# Designing a minibinder for a Rotaria F-box protein

The target is an F-box domain-containing protein from Rotaria.

Target sequence: MITRMERLPNEILLYIFSYLEWFDMLISFWSLNIRFNFLVCSTLSKTGGNLSNSGILIKQGLSYNKYRSILFPLILNSSSLSSSIKRIHFDETNSIASDLCYEWLFNDKKILHFSNLKSLIITGCGSIEPIIQCLSYLIEHQLDELTLTFDWRVFTIFFDEEKQVSMVSDIGNQSFI

Starting binder: NSPPEPLYSVEREDENGNEEVVAELTFKDPLIGPEITITLSGEGKKDAFDELMKVLKEDPDELLEKIKELMQ

Here is the predicted structure of the unmutated complex.
Amino acid sequence: MITRMERLPNEILLYIFSYLEWFDMLISFWSLNIRFNFLVCSTLSKTGGNLSNSGILIKQGLSYNKYRSILFPLILNSSSLSSSIKRIHFDETNSIASDLCYEWLFNDKKILHFSNLKSLIITGCGSIEPIIQCLSYLIEHQLDELTLTFDWRVFTIFFDEEKQVSMVSDIGNQSFI
Amino acid sequence: NSPPEPLYSVEREDENGNEEVVAELTFKDPLIGPEITITLSGEGKKDAFDELMKVLKEDPDELLEKIKELMQ
């Protein structure tokens, strides 16, 4: 199969890649040869695409162990691969794996290894407090855009407590949003 | 069904003197989900983010009233 694919033109390979999820593309084609590595990096670094392989999307459907033990080591141990990723989307909605990946990448600032990261999207965000310093660095130095989506009840509960706290002086600011 | 309007926005002047929205806080309608989205783009993102965080923690009354209206 791989030998037969090596005979295809780049345009056809890129067309085939456009039907793959980013993780399937990496697992199937990364490190087979220099040509495929270039095409994988070219696909990952595309901008403006609606495709699930223009950057990386971490969502429900893939186990945390596959991210942690296979995909992230593959990416973080290759500067050409990590520098090709310009967008990361954490879809934490109903995804324990996405929550764990989020925590792992921000722990010890591993997220900064993506030296060309321009867009960060976090859907279903539960708290930014543990990552606020790393996030501030990214906002200042790298990101072109940031999107954080969280449940409005985090706001309304916090705001309601703040109004009630004006009557009770012992409740201080909470670290969330 | 009006388009979602920002609950709060931060504007900065670009190099040409034009106002540019660099931070928005928006509320999704109930059909999409009860979620609030912060979007940052453009120059001055860091300062706009810091301003937005300060507004959210220190002076939320206007935002809270808007959220309550949209929830009804």

All structures here are computed rather than measured, as is every verdict on whether a substitution strengthens, weakens or preserves binding.

## The binder's third strand and second helix

What happens on changing the binder's isoleucine 38 to serine?

Prediction: The design ranks lower. In strand 3, Ile38 rests against target Phe150 and makes a backbone hydrogen bond with target Leu148. Serine loses that packing and bonds to target Leu146 instead. A small polar side chain probably suits this hydrophobic spot poorly, and the starting binder remains the parent sequence.

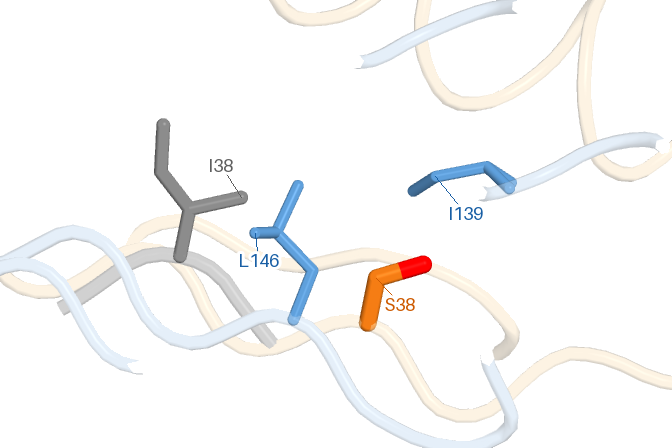
Isoleucine 38 to serine near target Ile139 and Leu146, with the old binder laid onto the new pose (old side chain gray, new orange, target blue). Here and below, any dashes link polar atoms that lie close in one sampled model; a bond that most other predictions lack is treated as absent in the text.

What about glycine 42 to tyrosine, leucine 64 to methionine and isoleucine 67 to phenylalanine together?

Prediction: Binding is expected to weaken. Loop position 42 only grazes target Asp144 either way. In helix 2, Met64 trades target Phe159 for Trp152 and Phe155, while Phe67 keeps Trp152 but loses Phe155. The binder shifts, perhaps to accommodate the added bulk, and the parent stays.

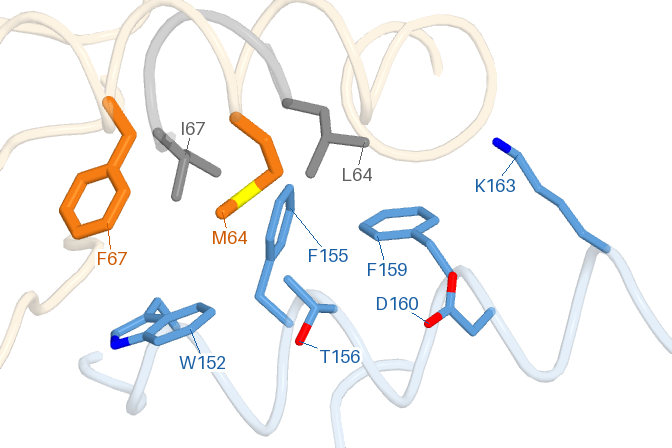
Leucine 64 to methionine and isoleucine 67 to phenylalanine, near target Trp152, Phe155 and Phe159.

How does the binder fare with isoleucine 38 to valine, leucine 64 to proline and isoleucine 67 to leucine?

Prediction: It ranks below the parent, with no reliable bound structure from which to read contacts. All three original residues lie against target aromatic rings. Proline may disrupt helix 2, but its effect is not isolated.

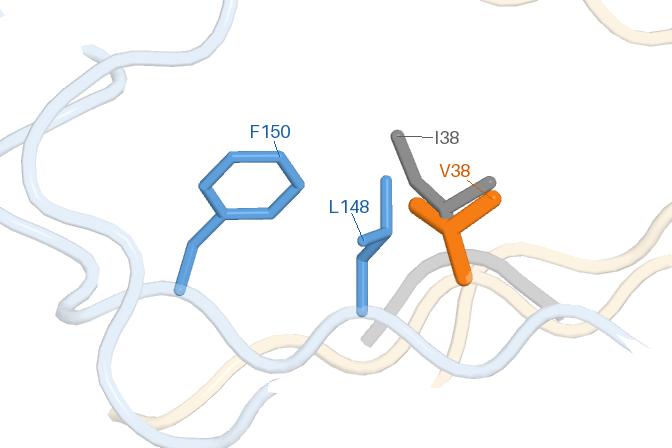
Isoleucine 38 to valine, with target Leu148 and Phe150.

And isoleucine 67 to valine alone?

Prediction: The substitution is tolerated, ranking about level with the parent, which is retained. The shorter side chain still meets target Trp152 but no longer reaches Phe155, suggesting that this particular contact is dispensable.

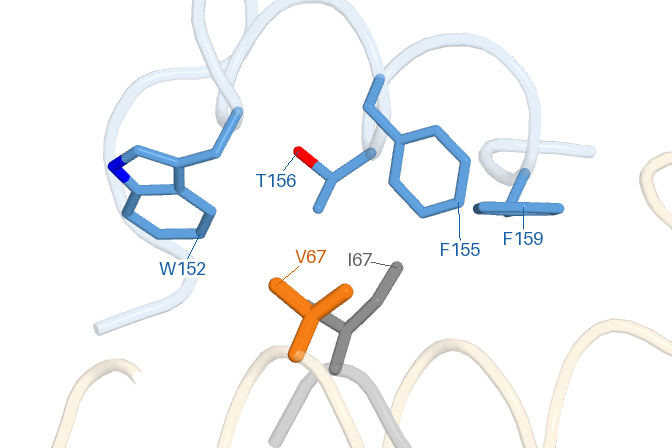
Isoleucine 67 to valine, near target Trp152 and Phe155.

## Around the target's aromatic residues

What follows from lysine 57 to tyrosine with leucine 63 to valine?

Prediction: The design ranks higher and becomes the parent sequence. Lys57, in helix 1, has no lasting contact with the target, whereas Tyr57 settles against target Phe155 and Phe158. Position 63, in helix 2, makes no stable contact before or after. Ring packing is a plausible explanation, although the substitutions are not tested separately.

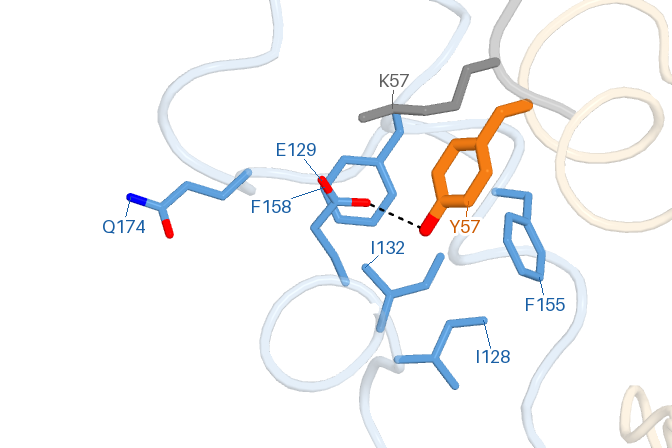
Lysine 57 to tyrosine, with target residues including Glu129, Phe155 and Phe158.

Does phenylalanine 27 to leucine make a difference?

Prediction: Affinity is expected to hold roughly steady, so the parent is kept. Phe27, in strand 2, leans on target Trp152, which leucine only brushes. Other binder residues also cover that tryptophan, perhaps making this ring unnecessary.

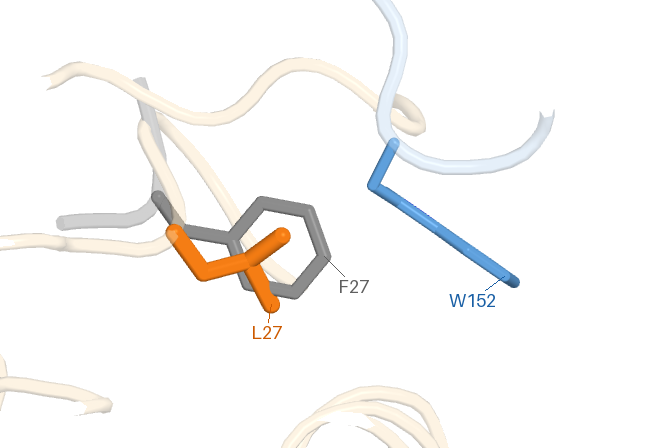
Phenylalanine 27 to leucine, beside target Trp152.

## The strand pairing and its flanks

What is the effect of isoleucine 38 to valine with proline 60 to methionine?

Prediction: Computed affinity decreases sharply, and both are dropped. Val38 keeps the backbone bond to target Leu148 but loses side-chain packing with Leu148 and Phe150. Met60, in helix 2, adds target Phe155 to proline's contact with Phe159. A gap at 38 could be responsible, as could losing the proline's rigidity.

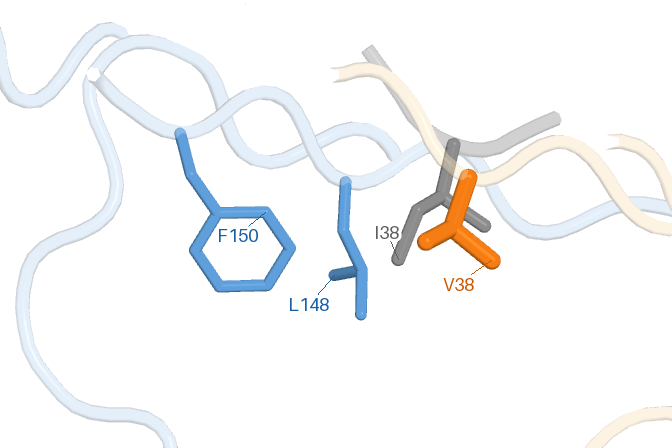
Isoleucine 38 to valine, beside target Leu148 and Phe150.

How about isoleucine 38 to tryptophan with serine 41 to glutamine?

Prediction: This design ranks far below the parent. Trp38 preserves the backbone bond and the packing on target Leu148 and Phe150. Further along the strand, Gln41 skims target Asp144, as serine does, but no longer Glu145. These contacts do not explain so large a drop, though tryptophan may be too bulky.

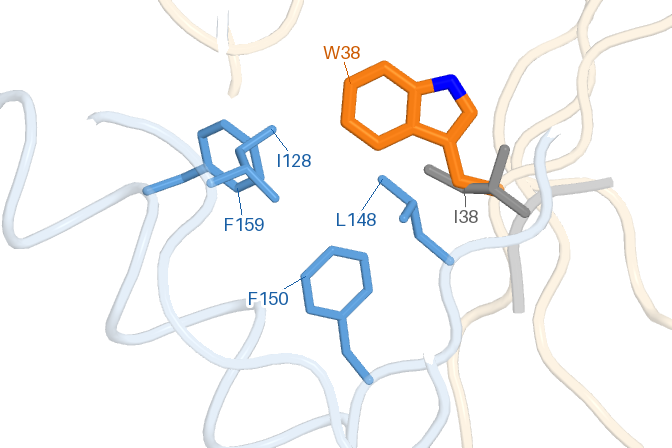
Isoleucine 38 to tryptophan, among target Ile128, Leu148, Phe150 and Phe159.

What does lysine 45 to methionine do?

Prediction: Modelled binding is stronger, and this becomes the parent sequence. In helix 1, Lys45 hydrogen-bonds to the backbone of target Leu143 and lies against Asp144. Methionine gives up the bond but nestles against target Ile139, Leu143, Asp144 and Glu145. Despite the nearby acids, a flexible nonpolar chain seems to serve better than a positive charge.

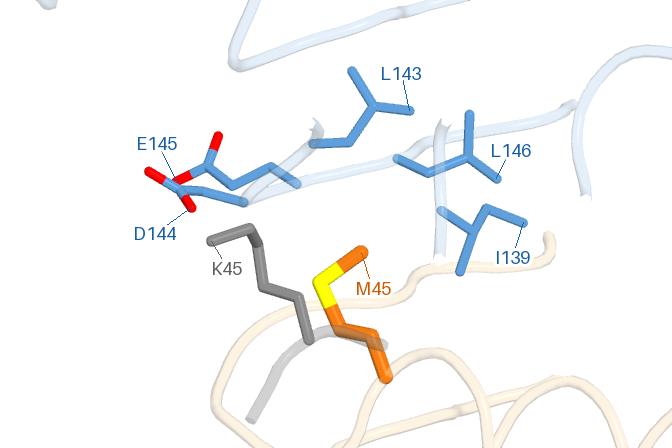
Lysine 45 to methionine, with target Ile139 and Leu143 through Leu146.

Where do glutamate 35 to arginine and leucine 56 to phenylalanine take the design?

Prediction: It ranks much lower, leaving the parent unchanged. Arg35, in strand 3, keeps target Thr149 and adds a salt bridge to target Glu92. Phe56, in helix 1, meets target Phe155 and Phe159 just as leucine does. However, binder Pro34 loses its backbone bond to target Trp152, and binder Leu25 and Phe27 lose their packing. Those losses may outweigh the new charge pair.

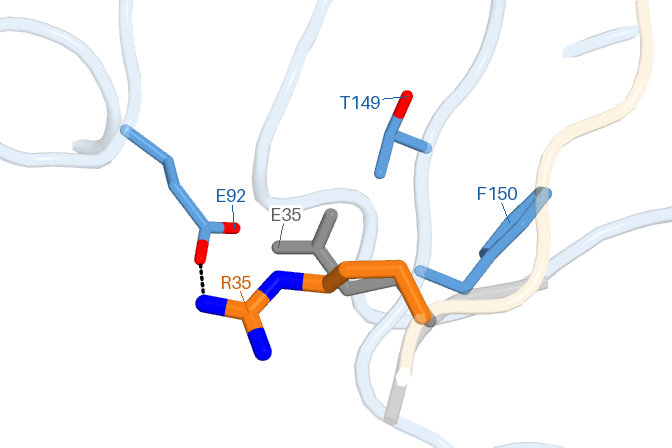
Glutamate 35 to arginine, with target Glu92, Thr149 and Phe150.

What comes of glutamate 35 to alanine, methionine 45 to phenylalanine and leucine 64 to valine?

Prediction: The combination is expected to be very damaging and is set aside. Ala35 hardly reaches target Thr149, where glutamate rests. Phe45 gains target Leu146 but loses Leu143 and Glu145. Val64 keeps target Phe159 while losing Thr156 and Asp160. Packing thins in several places, so no single substitution can be blamed.

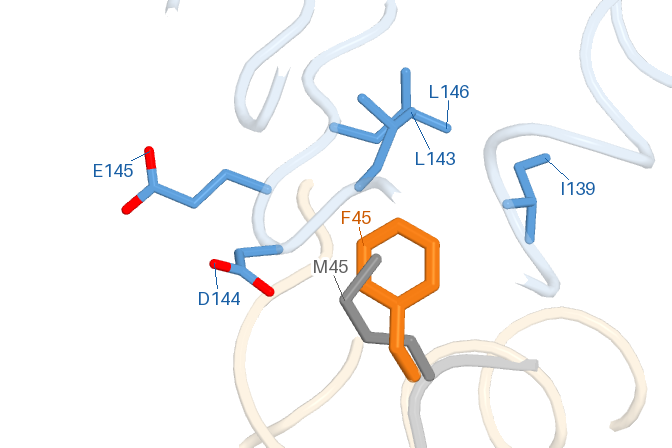
Methionine 45 to phenylalanine, near target Ile139, Leu143 and Leu146.

And glutamate 35 to serine, isoleucine 38 to asparagine and isoleucine 67 to serine?

Prediction: The design falls far below the parent, and its placement on the target is uncertain. Both isoleucines normally meet target aromatics, Phe150 for Ile38 and Trp152 and Phe155 for Ile67. Polar replacements plausibly strip away hydrophobic surface needed for docking.

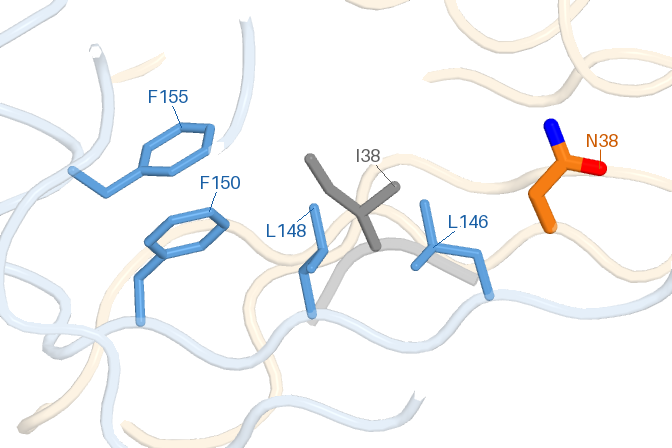
Isoleucine 38 to asparagine, laid onto the earlier design's pose, near target Leu148 and Phe150.

Does proline 34 to valine, in the loop before strand 3, matter?

Prediction: Modelled binding is much weaker, so proline stays. Valine retains both the backbone bond and the packing with target Trp152. Elsewhere, binder Phe27, Met53 and Pro60 lose contacts, while binder Phe49 gains one. The local contacts offer no explanation, but proline may hold the loop in a useful shape.

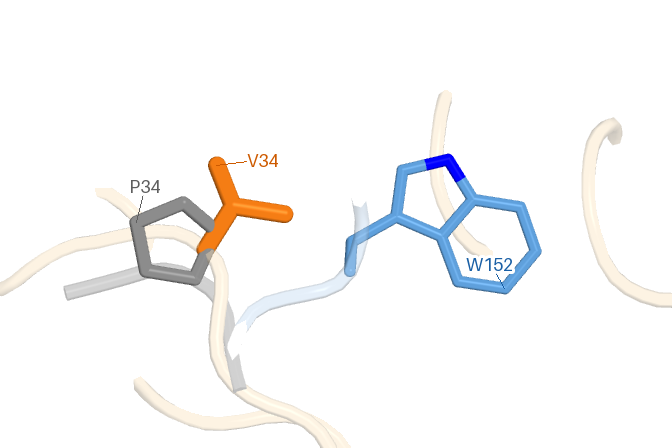
Proline 34 to valine, beside target Trp152.

## The binder's first strand and helices

What results from glutamate 5 to arginine, glutamate 11 to lysine and phenylalanine 49 to leucine?

Prediction: Computed affinity increases, making this the parent sequence. Positions 5 and 11, in strand 1, have no steady partner before or after. In helix 1, Leu49 meets target Ile132 where phenylalanine meets Ile139. Binder Leu56 gains target Phe158, and binder Tyr57 hydrogen-bonds to target Glu129 while leaving Phe159 and Glu162. The helix may sit better, or reduced negative charge may help near the target's acidic residues.

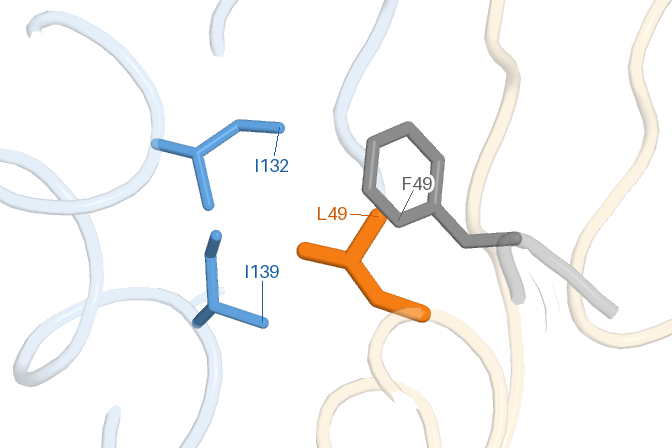
Phenylalanine 49 to leucine, with target Ile132 and Ile139.

How does isoleucine 67 to valine fare in this parent?

Prediction: The ranking is essentially unchanged, and isoleucine is kept. Ile67 now touches target Phe159 and Met167, and valine retains only Met167. Again, a slightly smaller hydrophobic residue appears sufficient.

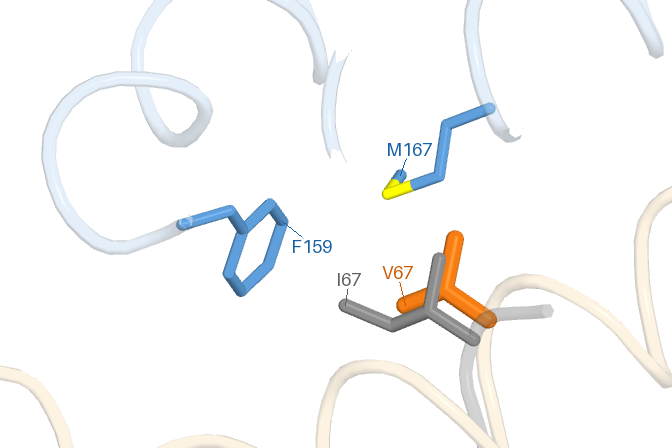
Isoleucine 67 to valine, with target Phe159 and Met167.

## What the target wants

The best design ranks far above the start and has a confidently predicted interface. It carries Arg5, Lys11, Met45, Leu49, Tyr57 and Val63.

Final binder: NSPPRPLYSVKREDENGNEEVVAELTFKDPLIGPEITITLSGEGMKDALDELMKVLYEDPDEVLEKIKELMQ

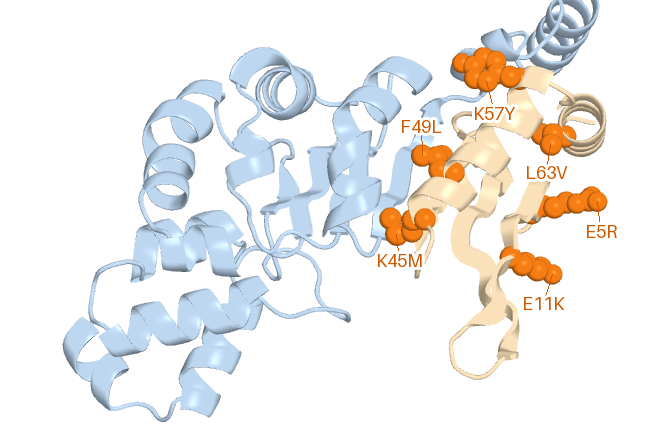
The final complex, with the target pale blue, the binder pale orange and side chains that differ from the start as orange spheres.

The predictions favor a binder strand paired along the target's edge, with backbone bonds from binder Pro34, Ile36, Ile38, Leu40 and Gly42 to target Trp152, Phe150, Leu148, Leu146 and Asp144, respectively. They favor rigid proline at 34 and medium-sized, branched isoleucine at 38. Every design altering binder position 35 or 38 ranks lower, although only serine at 38 is tested alone.

In helix 1, they favor flexible, nonpolar methionine at 45 against target Ile139 and Leu143. Leucine at 49 beside target Ile132 and tyrosine at 57 beside target Phe158 and Glu129 also belong to improved designs, but share credit with accompanying substitutions. In helix 2, binder Leu64, Ile67 and Met71 cover a hydrophobic surface formed by target Trp152, Phe159, Met167 and Ile171. Binder positions 27 and 67 tolerate somewhat smaller nonpolar side chains.

The predictions argue against polar residues at hydrophobic contacts, against replacing Pro34 and, less firmly, against extra bulk at 38 or proline at 64. A new salt bridge or a larger ring does not by itself ensure stronger predicted binding.